User: The target is a KTSC domain-containing protein. Where does this 68-residue minibinder sit on it?

Target sequence: MKKIIGNLLYDTEKAEKIYSYRSKRKTGSFGAVNFYSWFDIDVYKTKKDNYFIYGCPSDEYKYSLKPFIEEFSEPEFKEILKKIDPDRYTEFGFDDIEEA

Starting binder: NMMIEIVKHNLKVDFEYLQQLKDLKAKVERKYGKKGAKVVASLEQDIKETRQDIADLQGLLAMLEAMQ

Predicted structure:
Amino acid sequence: MKKIIGNLLYDTEKAEKIYSYRSKRKTGSFGAVNFYSWFDIDVYKTKKDNYFIYGCPSDEYKYSLKPFIEEFSEPEFKEILKKIDPDRYTEFGFDDIEEA
Amino acid sequence: NMMIEIVKHNLKVDFEYLQQLKDLKAKVERKYGKKGAKVVASLEQDIKETRQDIADLQGLLAMLEAMQ
Repeated sequence: MKKIIGNLLYDTEKAEKIYSYRSKRKTGSFGAVNFYSWFDIDVYKTKKDNYFIYGCPSDEYKYSLKPFIEEFSEPEFKEILKKIDPDRYTEFGFDDIEEA
Repeated sequence: NMMIEIVKHNLKVDFEYLQQLKDLKAKVERKYGKKGAKVVASLEQDIKETRQDIADLQGLLAMLEAMQ
């Protein structure tokens, strides 16, 4: 999948997929009540060390959802890893977690 | 009713997420103890917000079912 954001072309076929996870993301609302669905998120890193994500709907929901590309960042990736996969944090070269 | 189906689906999503958060919290606590405290606090906040979402969806579902 490809997307142009500003002057940058993000292309899942030309970047390295470095991680995958499942995310609950907002899809709508009714009054004060928010609606969510599951997405499979792939984290990509370009040759220029820019991050982006590709998200694809991962539940069988009657109302169709679309795949998307969004800009992403190293700080956001670090926060995801600390929460959902702390065992693999150092595998990405991150060592800013200290022993207490 | 389409709205009822949407709300039921969202309850399923939130119950799955709630269980995932509880499992992650336990994993961080077991592996990291005190040094995981900031991550645990973040997970506890996410659990609290998810429980509130479930309560809101349950209220909406009860109202919608009373209308049909």

Advisor: Its two helices cover the target's strands around Lys24, Phe35, Tyr36 and Trp38, a loop from Asp59 to Tyr63, and a helical patch from Lys82 to Asp87. All structures and outcomes here are computed predictions, not measurements.

User: In the first round, does binding survive the binder mutation Lys27Tyr intact?

Advisor: Yes, and it is predicted to improve. On the first helix, lysine's salt bridge to target Asp87 gives way to a tyrosine that both hydrogen-bonds to that aspartate and rests against it. The added packing may explain the gain, and Tyr27 carries forward.

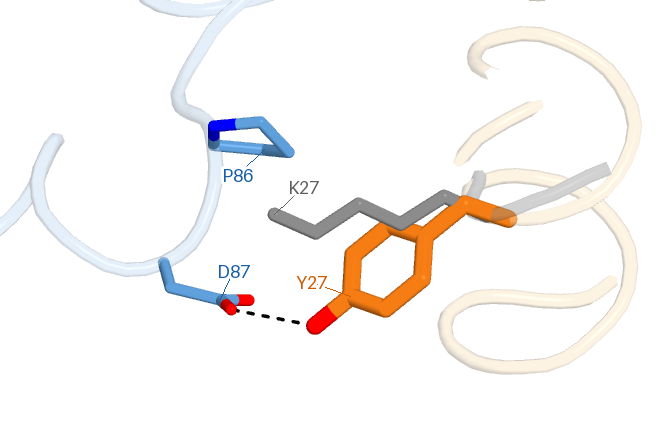
Lys27Tyr beside target Pro86 and Asp87, with the old side chain gray, the new one orange and target residues blue. In every panel, a dashed line is a polar contact in that particular model; a bond that most other predictions lack is treated as absent in the text.

User: Can the Tyr27Phe variant out-bind the best design so far?

Advisor: No, its predicted binding falls far short. Phenylalanine keeps the ring but cannot hydrogen-bond to target Asp87, and only grazes it. The hydroxyl appears to be what suits tyrosine to this acidic partner.

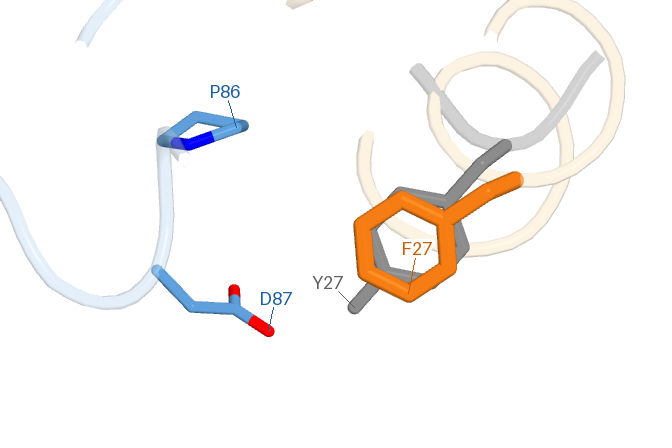
Tyr27Phe beside target Pro86 and Asp87.

User: Summarise the binding consequence of Tyr17Lys.

Advisor: Greatly reduced predicted binding. The tyrosine, midway along the first helix, lies against target Lys24 and Trp38, whereas the variant cannot be placed reliably. Losing a flat ring and bringing positive charge near a lysine could both hurt.

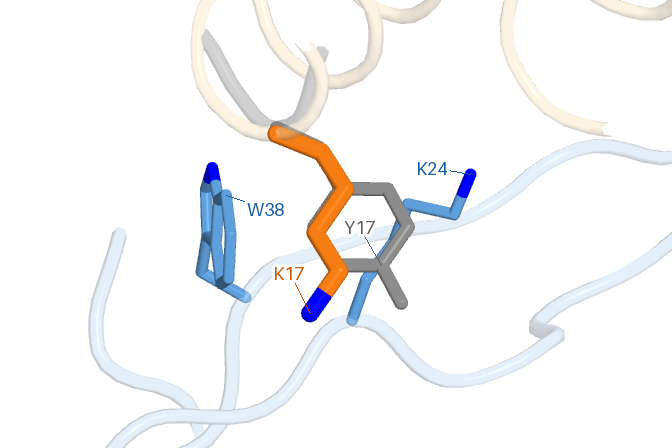
Tyr17Lys with target Lys24 and Trp38.

User: Does binding survive Asp46Leu, on the second helix?

Advisor: No, it weakens sharply in the prediction. Aspartate forms a salt bridge with target Lys83, while leucine finds no lasting partner. Hydrogen bonds from binder Ser42 to that lysine and from binder Tyr32 to the target's Asp87 backbone also disappear, suggesting the charge pair steadies this region.

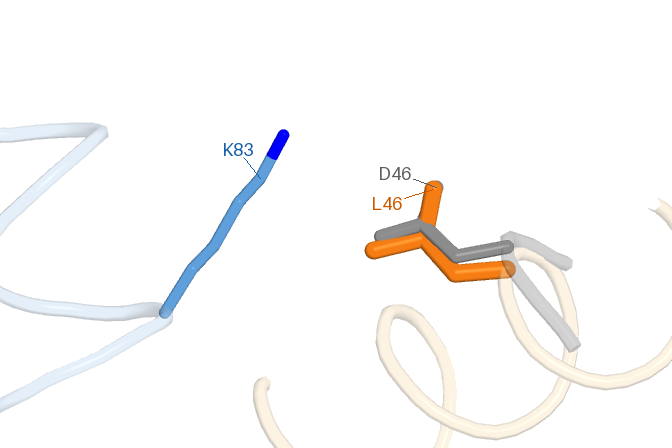
Asp46Leu with target Lys83.

User: Can Leu43Gln with Asp53Tyr beat the best design so far?

Advisor: No, the pair is predicted to bind far worse. On the second helix, position 43 trades packing against target Lys83 for a hydrogen bond to its backbone. Binder Asp53 only brushes target Lys24 and Tyr36, while its replacement meets target Asn34 and Tyr36 and bonds to the former's backbone. These contacts don't explain the loss, and neither mutation can be singled out.

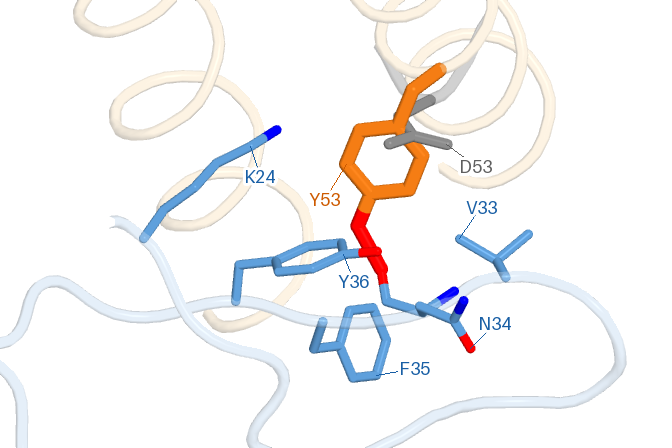
Asp53Tyr among target Lys24, Asn34 and Tyr36.

User: What does Lys12Arg mean for binding?

Advisor: Reduced predicted binding. This first-helix position is peripheral: lysine skims target Glu60, and arginine skims target Asp59. Farther away, binder Tyr32 loses its hydrogen bond to the target's Asp87 backbone, but no local cause is evident.

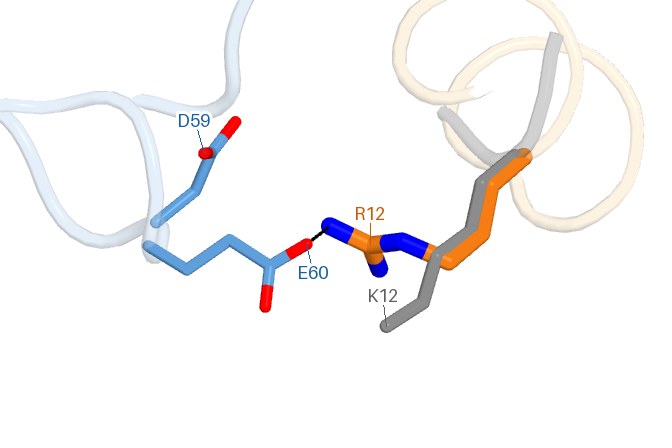
Lys12Arg near target Asp59 and Glu60.

User: Does binding come through Asp14Tyr plus Gln20Gly intact?

Advisor: No, it is expected to weaken. Position 14 exchanges a salt bridge with target Lys24 for packing against target Tyr36 and a hydrogen bond to the target's Asn34 backbone. Position 20 loses a faint contact with target Trp38. The binder shifts, linking its His9 to target Ser37 but parting its Leu24 and Tyr27 from target Ile84 and Asp87. Added bulk or a glycine-loosened first helix could be responsible.

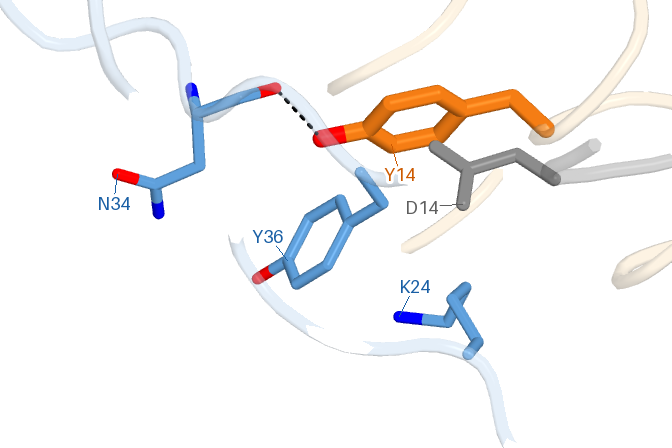
Asp14Tyr with target Lys24, Asn34 and Tyr36.

User: Can Glu5Arg out-bind the best design so far?

Advisor: No, it falls far short in the prediction. Near the start of the first helix, either side chain only grazes target Tyr61. Binder His9 gains contact with target Glu60, while binder Tyr32 loses its bond to the target's Asp87 backbone. Repulsion from target Lys62 is possible, though the contacts don't establish it.

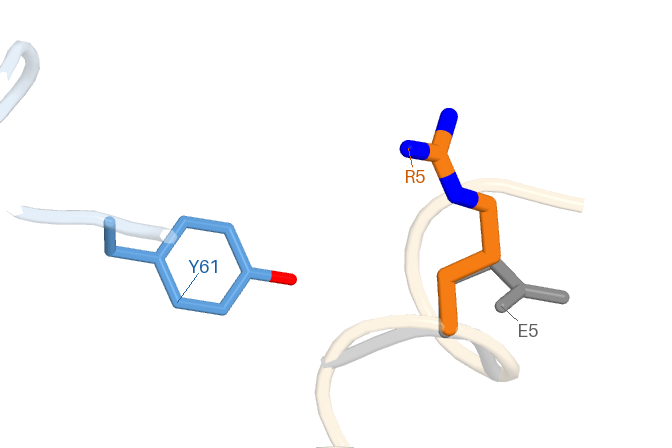
Glu5Arg near target Tyr61.

User: Summarise the effect of Glu5Asp together with Asn10Ser.

Advisor: Greatly enhanced predicted binding, and both mutations carry forward. Binder Asp5 makes a salt bridge with target Lys62 that glutamate lacks. Like the asparagine, binder Ser10 sits against target Phe35 and hydrogen-bonds to the target's Tyr36 backbone. Binder His9 and Val13 now engage target Ser37, and binder Asp53 bonds to target Tyr36, although a contact with target Phe30 and a bond to target Asp59 go. Shorter side chains may seat the helix better, but the credit belongs to the pair.

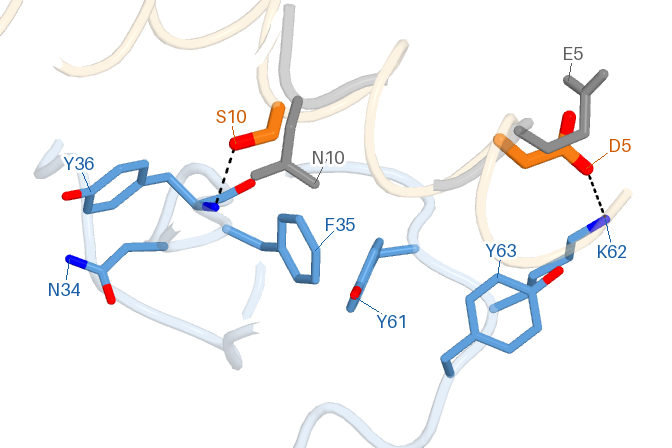
Asn10Ser and Glu5Asp with target Phe35, Tyr36, Tyr61 and Lys62.

User: Does binding survive Ser10Ile intact?

Advisor: No, modelled binding weakens greatly. Serine fits against target Phe35 and the Tyr36 backbone, but isoleucine yields no dependable arrangement. It has no hydroxyl, and its branched side chain may crowd the strand.

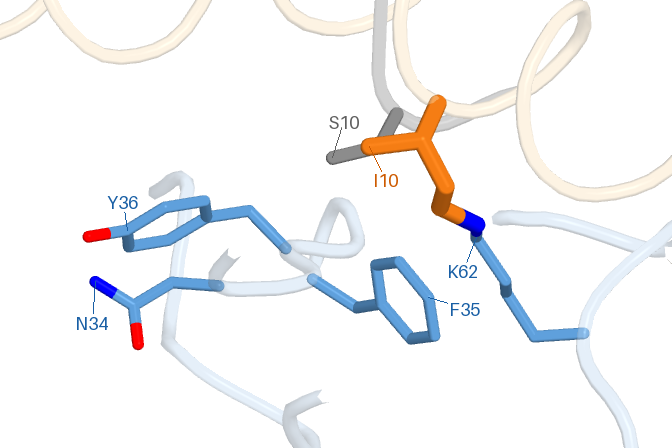
Ser10Ile near target Asn34, Phe35 and Tyr36.

User: Can Asp14Gly outdo the best design so far?

Advisor: No, predicted binding roughly ties, so Asp14 stays. Glycine makes no lasting contact, and target Lys24 loses its salt bridges to both binder Asp14 and Asp53. Those charge pairs seem dispensable here.

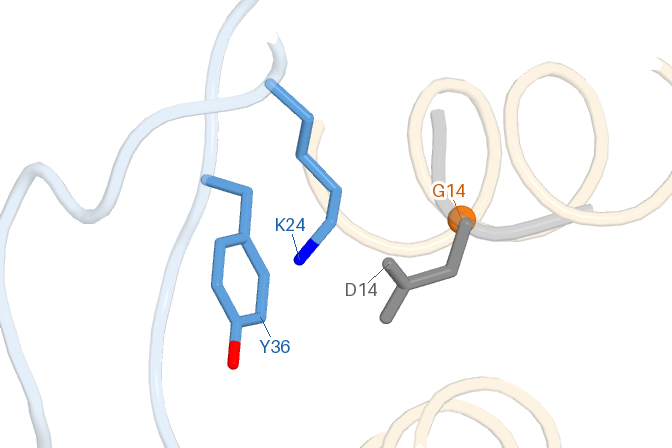
Asp14Gly with target Lys24 and Tyr36.

User: What is the binding consequence of Ser10Val?

Advisor: Much weaker predicted binding. Valine still meets target Phe35 but drops the hydrogen bond to the target's Tyr36 backbone, and binder Asp5 and Asp53 lose their salt bridges. Asparagine and serine both make that hydrogen bond, while valine and isoleucine fare badly, so a compact polar group probably suits this spot.

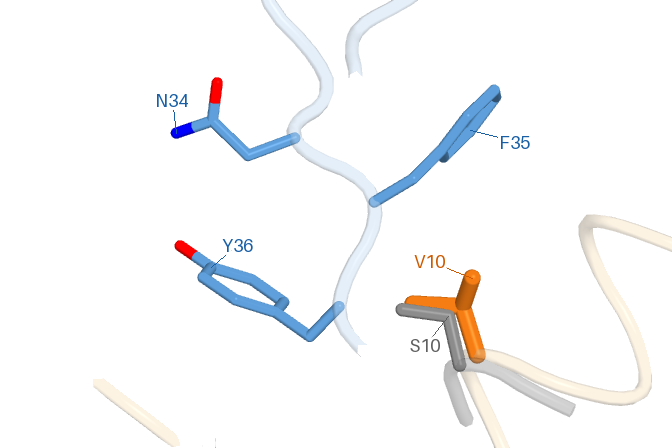
Ser10Val against target Asn34, Phe35 and Tyr36.

User: Does binding hold up under Asp5Val plus Thr50Glu?

Advisor: No, it is predicted to drop steeply. Valine forfeits the salt bridge to target Lys62 and merely brushes target Tyr61. On the second helix, Glu50 turns a marginal contact with target Lys24 into a salt bridge, yet binder Asp53 lets go of target Tyr36, and binder Leu43 of target Lys83. Either mutation could be at fault.

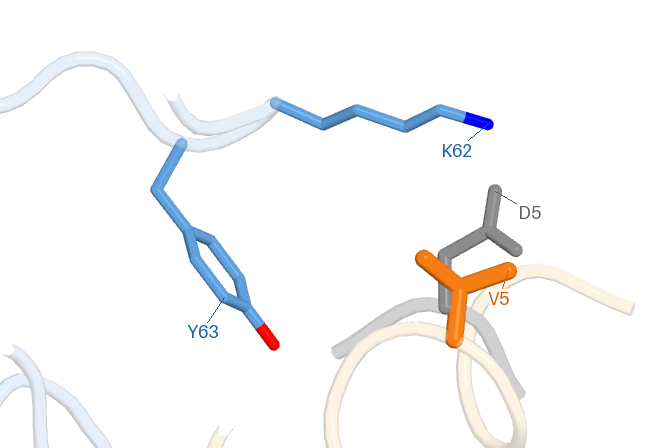
Asp5Val near target Lys62 and Tyr63.

User: Can Met2Ser out-bind the best design so far?

Advisor: No, they are about level in the prediction, and Met2 stays. Serine gives up methionine's packing against target Tyr63. Binder His9 regains a hydrogen bond to target Asp59, which may compensate. Binder Asp5 also loses its salt bridge, so that bridge alone is unlikely to explain the earlier gain.

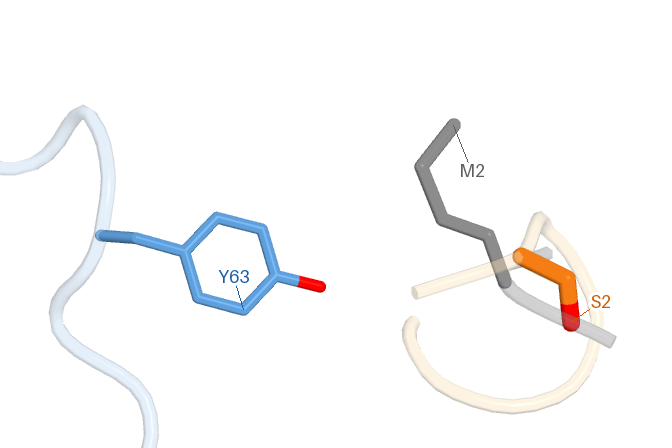
Met2Ser beside target Tyr63.

User: Summarise what Lys31Tyr with Tyr32Phe does to binding.

Advisor: Essentially unaltered predicted binding, and neither is kept. At the end of the first helix, position 31 loses its salt bridge to target Asp87. Binder Phe32 lies against target Pro86 and Asp87 without tyrosine's hydrogen bonds to them. Packing may suffice here, unlike at position 27.

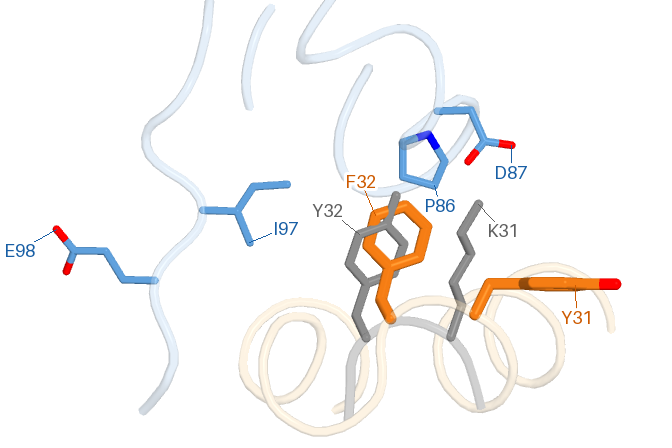
Tyr32Phe and Lys31Tyr near target Pro86, Asp87 and Ile97.

User: Does binding survive Met2Trp plus Val13Trp?

Advisor: No, computed binding is far weaker. Methionine rests against target Tyr63, and valine nestles among target Lys24, Tyr36, Ser37 and Trp38. The variant has no trustworthy placement. Crowding at the enclosed position 13 is plausible, but this round doesn't separate the mutations.

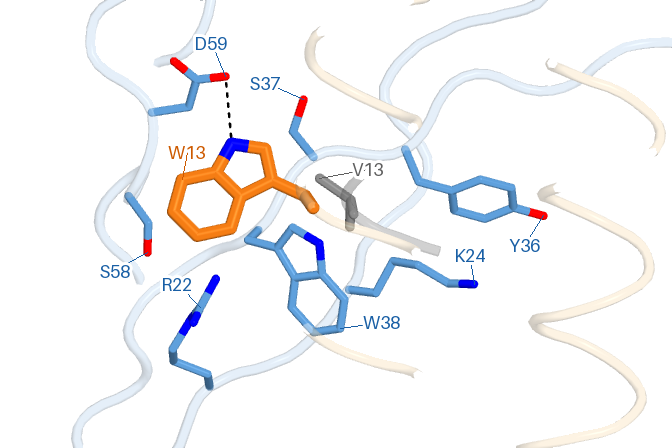
Val13Trp among target Lys24, Tyr36, Ser37 and Trp38.

User: Can Val28Gln beat the best design so far?

Advisor: Yes, it is predicted to bind better, and Gln28 carries forward. Late in the first helix, valine scarcely reaches target Pro86. The longer glutamine hydrogen-bonds to the backbone of target Lys82, probably giving the binder an extra hold on the helical patch.

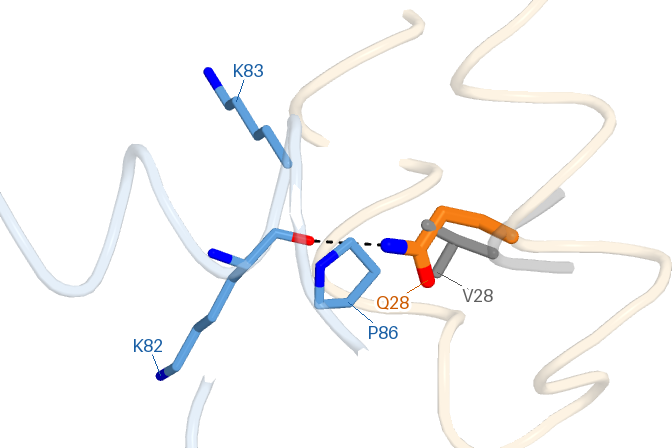
Val28Gln with target Lys82, Lys83 and Pro86.

User: How does Met3Leu with Ala26Glu affect binding?

Advisor: Predicted binding is about the same, so neither is kept. Leucine preserves methionine's contact with target Phe35 and adds target Phe30, while position 26 has no stable target partner either way. The aromatic surface seems to accept either hydrophobic side chain.

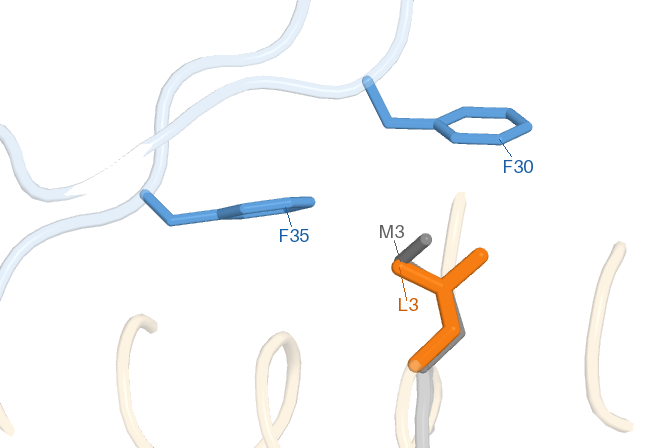
Met3Leu beside target Phe30 and Phe35.

User: Does binding survive Asp14Lys with Asp53Asn intact?

Advisor: No, it is expected to weaken greatly. Both aspartates pair with target Lys24 and touch target Tyr36, and the variant's position is uncertain. Since Asp14Gly loses both bridges harmlessly, likelier causes are a positive charge facing that lysine or disturbed contacts at position 53.

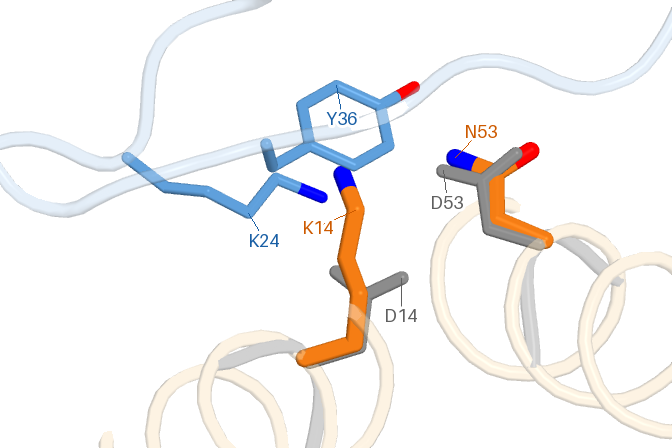
Asp14Lys and Asp53Asn, laid onto the earlier design's pose, with target Lys24 and Tyr36.

User: Which design is best overall?

Advisor: The one carrying Glu5Asp, Asn10Ser, Lys27Tyr and Val28Gln. It is predicted to bind far better than the start, with a confidently modelled interface.

Final binder: NMMIDIVKHSLKVDFEYLQQLKDLKAYQERKYGKKGAKVVASLEQDIKETRQDIADLQGLLAMLEAMQ

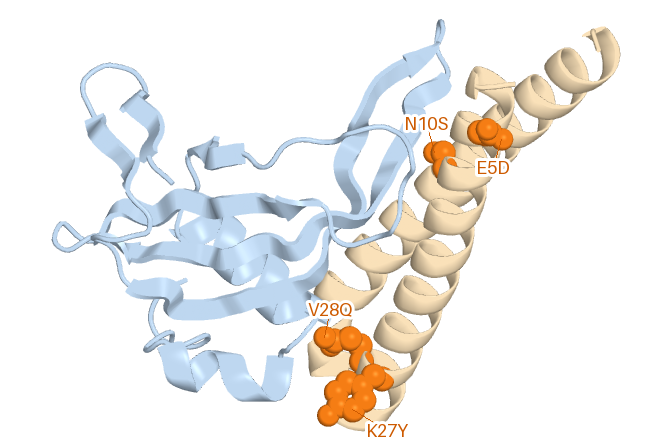
The final complex, with the target pale blue, the binder pale orange and side chains that differ from the start as orange spheres.

User: What does this target want from a binder?

Advisor: Along the strands, the predictions favor a small polar residue at binder position 10, bonding to the target's Tyr36 backbone, together with Asp5 facing target Lys62 in the loop. The binder's compact Val13 and aromatic Tyr17 meet target Lys24 and Trp38, while its hydrophobic positions 3, 6, 7, 57 and 60 cover target Phe35. At the helical patch, they favor binder Tyr27 with its hydroxyl for target Asp87, binder Gln28 for the target's Lys82 backbone, and binder Asp46 for target Lys83.

Binder positions 2, 3, 14, 31 and 32 tolerate some changes. The predictions disfavor branched hydrophobic residues at 10, phenylalanine at 27, leucine at 46, lysine at 17, and arginine at 5 or 12. Bulk at 13 and positive charge at 14 also look risky, though that evidence comes only from paired mutations.